# A minibinder for an actinomycete HTH gntR-type protein

The target was an HTH gntR-type domain-containing protein from Actinomycetes.

Target sequence: MDIDIDPDSSTAPFDQLRLQIIEQVRSGQLIAGTKIPTVRALAVEVGLAPNTVAKAYRELGEQGVIETRGKQGTFIASGGDPIRAGAEKAATGYVHELRKLGVSDEEILGFVQSALRGAE

Starting minibinder: SSLRSRRRLAIRALEEIGEEARGEPPSVRERILSVVERSKRRVREAESSAEVVAIVNIADEAVAAIRAAQ

A model of the two together, with the target as the first chain:
């Protein structure tokens, strides 16, 4: 992996790491199924604290960009565009949670539309 | 940046693995410490930063495998 952390950036180191991994996946430098270093090994490579790297990896996993394959290690997630996979996972989680609250499918769509308008 | 800097960071990372093993059963702890000591020797002999990083990665994975086998 080609990671360059700028200590003078207003972007936190864990976010710089996370965003650089995402960009390398989107650009095709890191393809699906590529094995990536352990947290400890990457921390040595980039000179960050292990907990900082662990936070970045945890967020990338939550976004569907990386996945753990048990004892075999951590890999770039399979199934295509990692941004699209992360978006699909987020949307599925949103729908699931609102259905548990008894929200209708039409209201589920409406809340998304309201959020998009508010984010403007 | 330098090989010496990466060696120092790697030795600390490997020593941390050994410290975390204190909570394991004795047989598991002994196996983990064996990995740690072998990996430290390899780091000291390594001729590149990339090799140092690979040794830490392999050690971490070996330790995870030892824990998963219990």
């Amino acid at each position: 992996m080609d990671i360059d952390i700028d200590p003078d950036s207003s972007t936190a180191p864990f976010d710089q790491l996370r965003l650089q991994i995402i960009e390398q996946v989107r650009s095709g430098q890191l393809i699906a199924g590529t094995k990536i270093p352990t947290v400890r090994a990457l921390a040595v490579e980039v000179g960050l604290a292990p907990n900082t790297v662990a936070k970045a990896y945890r967020e990338l996993g939550e976004q569907g960009v990386i996945e753990t394959r048990g004892k075999q290690g951590t890999f770039i997630a399979s199934g295509g565009d990692p941004i699209r996979a992360g978006a699909e996972k987020a949307a599925t989680g949103y729908v699931h949670e609102l259905r548990k609250l008894g929200v209708s499918d039409e209201e589920i769509l409406g809340f998304v539309q309201s959020a998009l308008r508010g984010a403007e | 940046s330098s090989l010496r800097s990466r060696r120092r960071l790697a030795i600390r990372a490997l020593e941390e693995i050994g410290e975390e093993a204190r909570g394991e059963p004795p047989s598991v702890r002994e196996r983990i410490l064996s990995v740690v000591e072998r990996s430290k020797r390899r780091v000291r002999e390594a001729e590149s930063s990339a090799e140092v990083v690979a040794i830490v990665n392999i050690a971490d994975e070996a330790v995870a495998a030892i824990r998963a086998a219990q």

All structures and binding effects described here were computed rather than measured, so however plausible, they remain predictions.

## The binder's third helix

The first design placed serine instead of Ala50 in the binder's helix 3, and predicted affinity stayed about level. Neither residue made a lasting contact with the target. The starting sequence remained the parent, the best design so far and the basis for the next substitution.

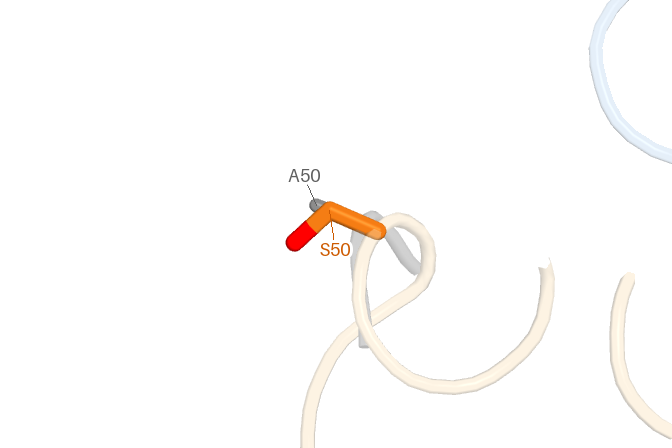
Serine in place of Ala50, with no target residue near enough to draw; close-ups show old side chains in gray, new ones in orange and target residues in blue. These views use one predicted model apiece and draw its polar contacts as dashes; the text counts only contacts that most of the models share.

With threonine in place of Asp60, the modelled interface deteriorated sharply. The aspartate had lain against the target's Thr38 and Arg40, hydrogen-bonding to the first and forming a salt bridge with the second. The variant could not be placed reliably, perhaps because threonine lacks the charge to pair with arginine.

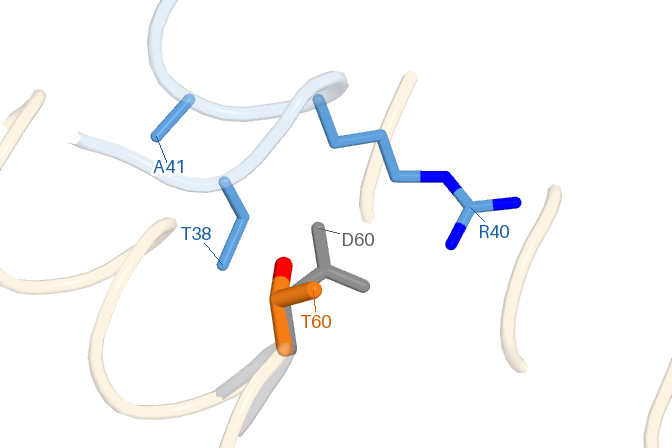
Threonine in place of Asp60, overlaid on the parent's pose beside target Thr38, Arg40 and Ala41.

Leucine in place of Asn57 was predicted to impair binding severely. Asparagine had touched the target's Ala41 and hydrogen-bonded to the backbone of Thr38. Leucine is similar in size but cannot make that bond, which may explain why no dependable binding mode emerged.

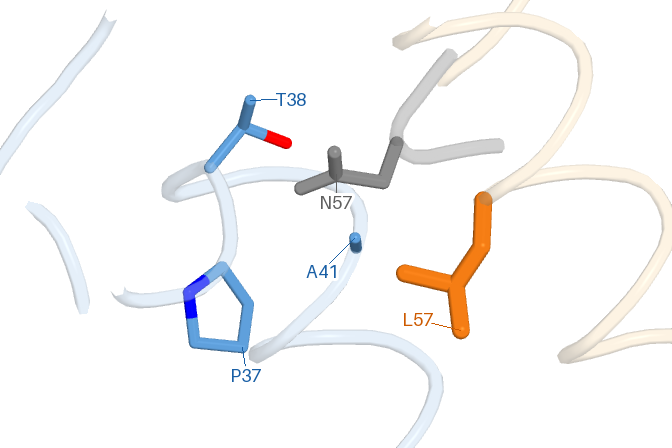
Leucine in place of Asn57, near target Pro37, Thr38 and Ala41.

When glutamine took the place of Asn57, predicted affinity rose. It preserved the backbone hydrogen bond and the Ala41 contact while also resting against the target's Pro37 and Thr38. The extra methylene apparently added contact without sacrificing the amide's role. This design became the parent.

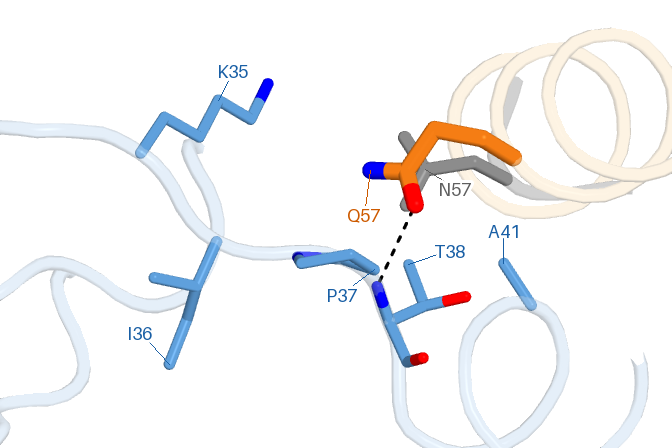
Glutamine in place of Asn57, with target Lys35 through Thr38 and Ala41.

Valine in place of Gln57, combined with tyrosine in place of Glu61, brought a steep fall in predicted affinity and left the pose uncertain. Valine could not supply the hydrogen bond to the target's Thr38, and tyrosine could not reproduce the glutamate's salt bridge with Lys35. Either loss may have been responsible.

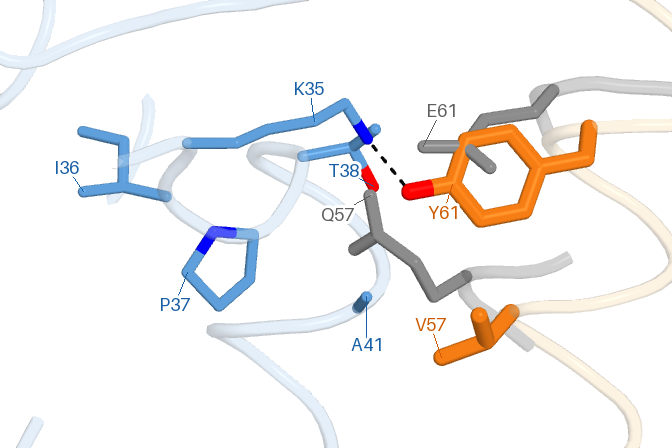
Valine in place of Gln57 and tyrosine in place of Glu61, with target Lys35 through Thr38 and Ala41.

## Helix 1 and the periphery

Tyrosines in place of both Ala13 and Glu16, in helix 1, were predicted to impair binding greatly. The alanine had only grazed the target's Arg40 and Val44, and the glutamate had just reached Arg40. No trustworthy pose was found. The rings may have crowded this surface, or the loss of negative charge near arginine may have mattered.

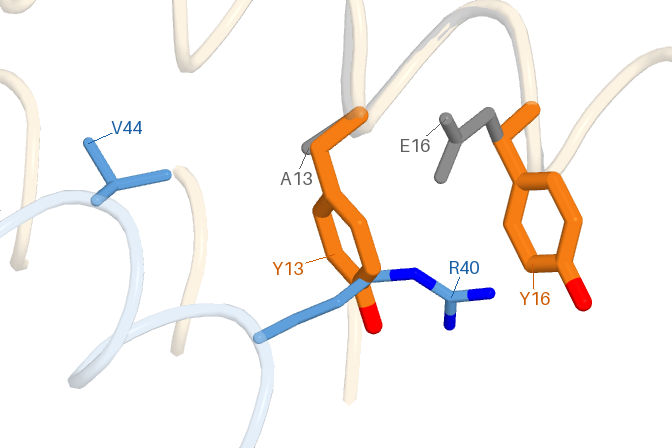
Tyrosines in place of Ala13 and Glu16, overlaid on the parent's pose beside target Arg40 and Val44.

With isoleucine in place of Ser49, in helix 3, the modelled interface improved. Neither residue touched the target consistently, and the binder's Leu9 actually lost its contact with target Val44, so the contacts did not explain the gain. Ile49 was carried forward in the new parent.

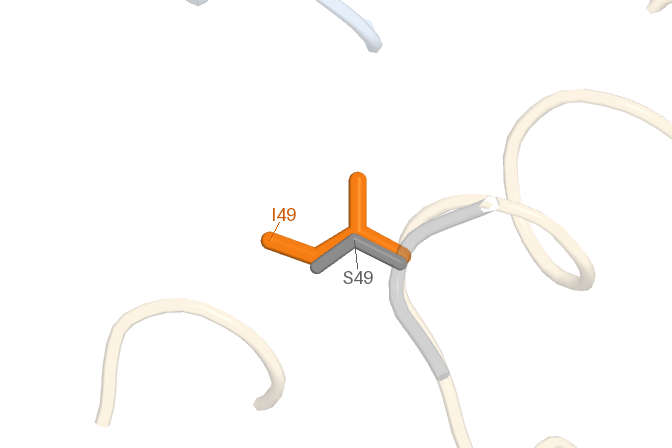
Isoleucine in place of Ser49, with no target residue near enough to draw.

Proline in place of Ser34, in helix 2, left predicted affinity essentially unchanged. Although proline often disturbs helices, this position had no persistent contact with the target before or after. The parent kept its serine.

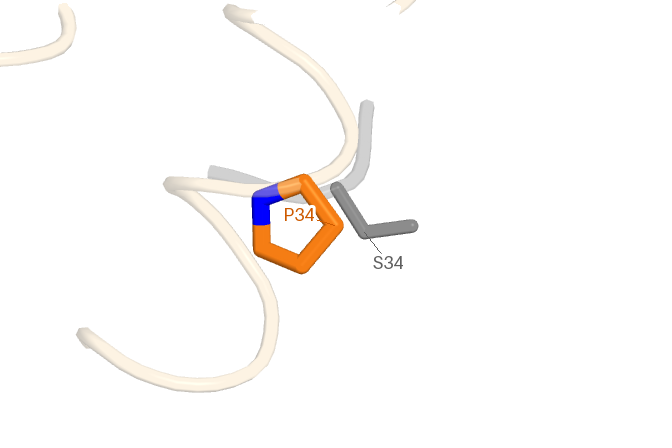
Proline in place of Ser34, with no target residue within drawing range.

## The target surface from Pro37 to Glu45

Leucine in place of Gln57 lowered predicted affinity drastically. The parent's glutamine had met the target's Pro37 and Ala41 and bonded to the Thr38 backbone, whereas the variant had no convincing pose. As with the earlier leucine, the missing amide was a likely cause.

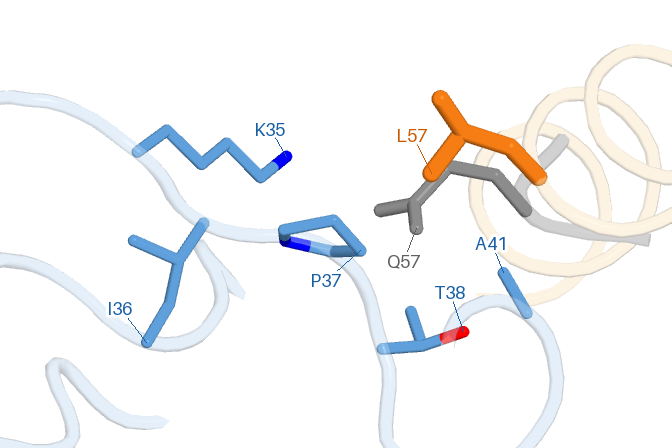
Leucine in place of Gln57, with target Lys35 through Thr38 and Ala41.

The next design had lysine in place of Glu20 and phenylalanine in place of Val53, and its modelled interface deteriorated badly. On helix 1, a salt bridge to the target's Arg40 gave way to neighboring positive charges. On helix 3, phenylalanine kept valine's contacts with target Ala41 and Glu45 but exchanged Val44 for Pro37. Elsewhere, binder Arg6 reached target Gly47, and binder Val52 reached Val44. Repulsion plausibly outweighed these additions, though the ring may also have contributed to the decline.

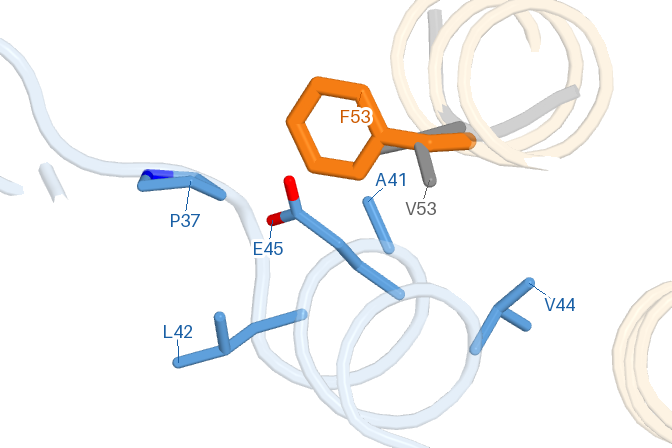
Phenylalanine in place of Val53, with target Pro37, Ala41, Leu42, Val44 and Glu45.

Predicted affinity also fell heavily with leucine in place of Ala10. This helix 1 alanine had sat against the target's Val44, and the variant's placement was unresolved. Leucine would suit valine chemically, so a shortage of room seemed the likelier problem.

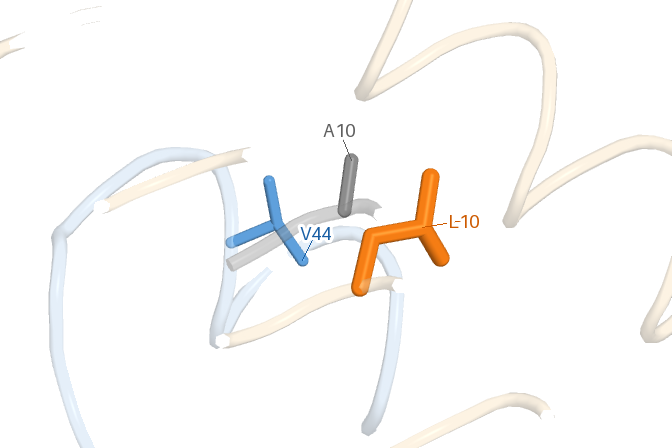
Leucine in place of Ala10, beside target Val44.

Asparagine in place of Ile17, farther along helix 1, was predicted to impair binding. Isoleucine had leaned on the target's Arg40, whereas asparagine hydrogen-bonded to it, and binder Glu16 gained a salt bridge to the same residue. Arginine offers a hydrocarbon stem as well as a charged tip, and nonpolar contact here seemed worth more than polar bonds that must compete with water.

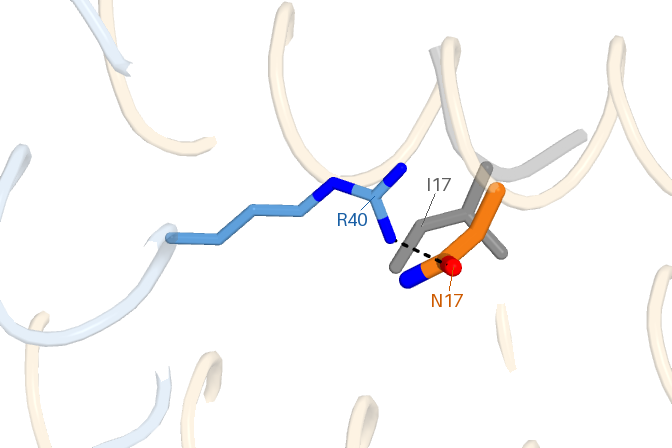
Asparagine in place of Ile17, beside target Arg40.

## Around the target's Arg40 and Thr38

Leucine in place of Ala13, together with methionine in place of Ala64, was predicted to improve binding. Where Ala13 had merely brushed the target's Arg40, leucine settled against both Arg40 and Pro50. Met64, on helix 3, lightly touched target Thr38, where alanine had made no lasting contact, and binder Leu9 regained target Val44. Fuller nonpolar contact was a reasonable explanation, but neither substitution was tested alone. Both passed into the new parent.

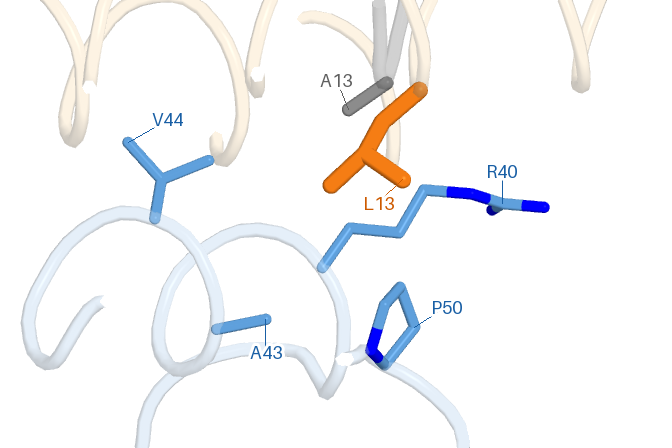
Leucine in place of Ala13, with target Arg40, Ala43, Val44 and Pro50.

With glutamate in place of Asp60, predicted affinity fell, though less than it had with threonine. Glutamate retained the contacts with the target's Thr38 and Arg40, including the hydrogen bond and salt bridge, so these did not account for the decline. The longer, more flexible side chain may have paid more to hold the same arrangement.

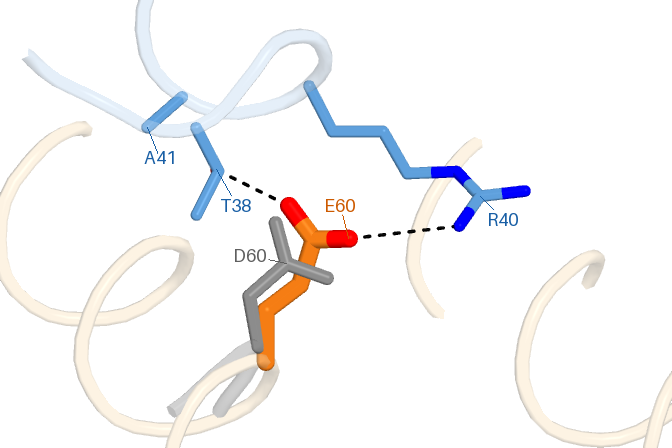
Glutamate in place of Asp60, with target Thr38, Arg40 and Ala41.

Tryptophan in place of Arg6 and aspartate in place of Val56 together caused a major deterioration of the modelled interface. Arg6, on helix 1, had hydrogen-bonded to the backbone of the target's Val44 and touched Val44 and Gly47. Val56, on helix 3, had covered target Arg40 and Ala41. Without a credible pose, the loss of the arginine's bond could not be distinguished from the possible cost of burying a charge at position 56.

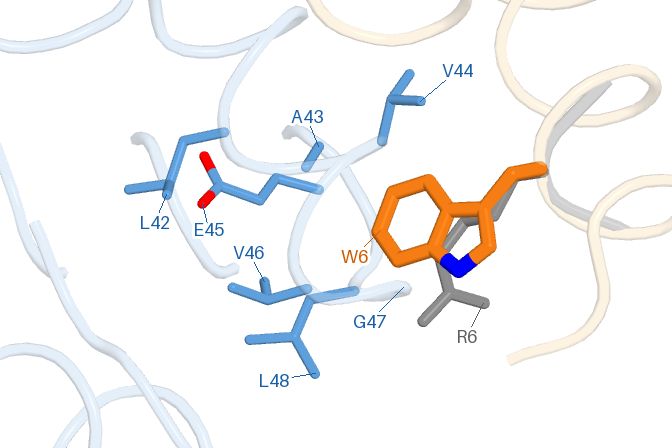
Tryptophan in place of Arg6, overlaid on the parent's pose near target Leu42 through Leu48.

Leucine in place of Gln57, now on the parent carrying Leu13 and Met64, was again predicted to impair binding severely. This time its contacts could be seen: it touched the target's Thr38 and Ala41 but lost Pro37 and the backbone hydrogen bond. That supported the inference that this position needed a polar group.

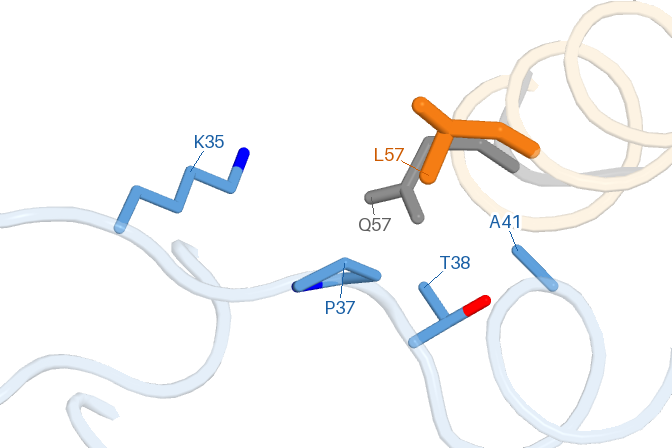
Leucine in place of Gln57, with target Lys35, Pro37, Thr38 and Ala41.

## The interface as a whole

The best design carried Leu13, Ile49, Gln57 and Met64. Its predicted affinity was far above that of the starting design, and its interface was modelled with confidence.

Final sequence: SSLRSRRRLAIRLLEEIGEEARGEPPSVRERILSVVERSKRRVREAESIAEVVAIVQIADEAVMAIRAAQ

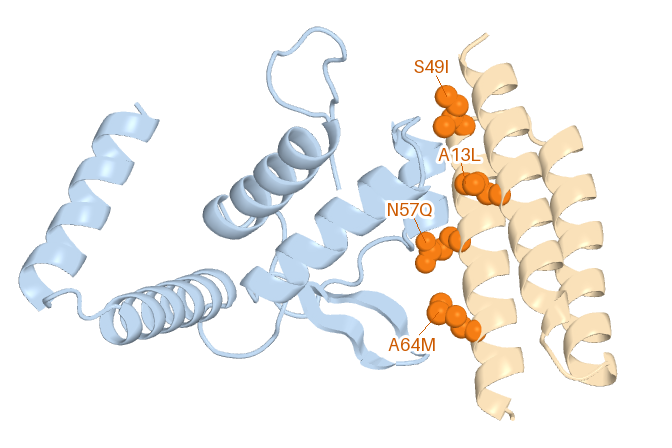
The final complex, with the target in pale blue, the binder in pale orange and side chains that differ from the start as orange spheres.

The predictions favored a binder with precisely sized polar groups at the target's Thr38 and Arg40. Position 57 needed an amide to bond with the Thr38 backbone, preferably glutamine, and position 60 did best with aspartate bridging both residues. Nonpolar side chains lay alongside: Leu13, Ile17 and Val56 at target Arg40, and Leu9, a small Ala10, Val52 and Val53 at target Val44.

The favored design also kept Arg6 bonded to the target's Val44 backbone, Glu20 paired with Arg40 and Glu61 with Lys35, although these were only changed alongside other residues. Ile49 helped for reasons the contacts did not reveal, and Met64's separate contribution was unknown.

The predictions argued against nonpolar residues at binder position 57, threonine or glutamate at 60, extra bulk at 10 and asparagine at 17. More tentatively, since the evidence came from paired substitutions, they discouraged positive charge beside the target's Arg40, a charge at binder position 56 and large aromatic rings along the contact face.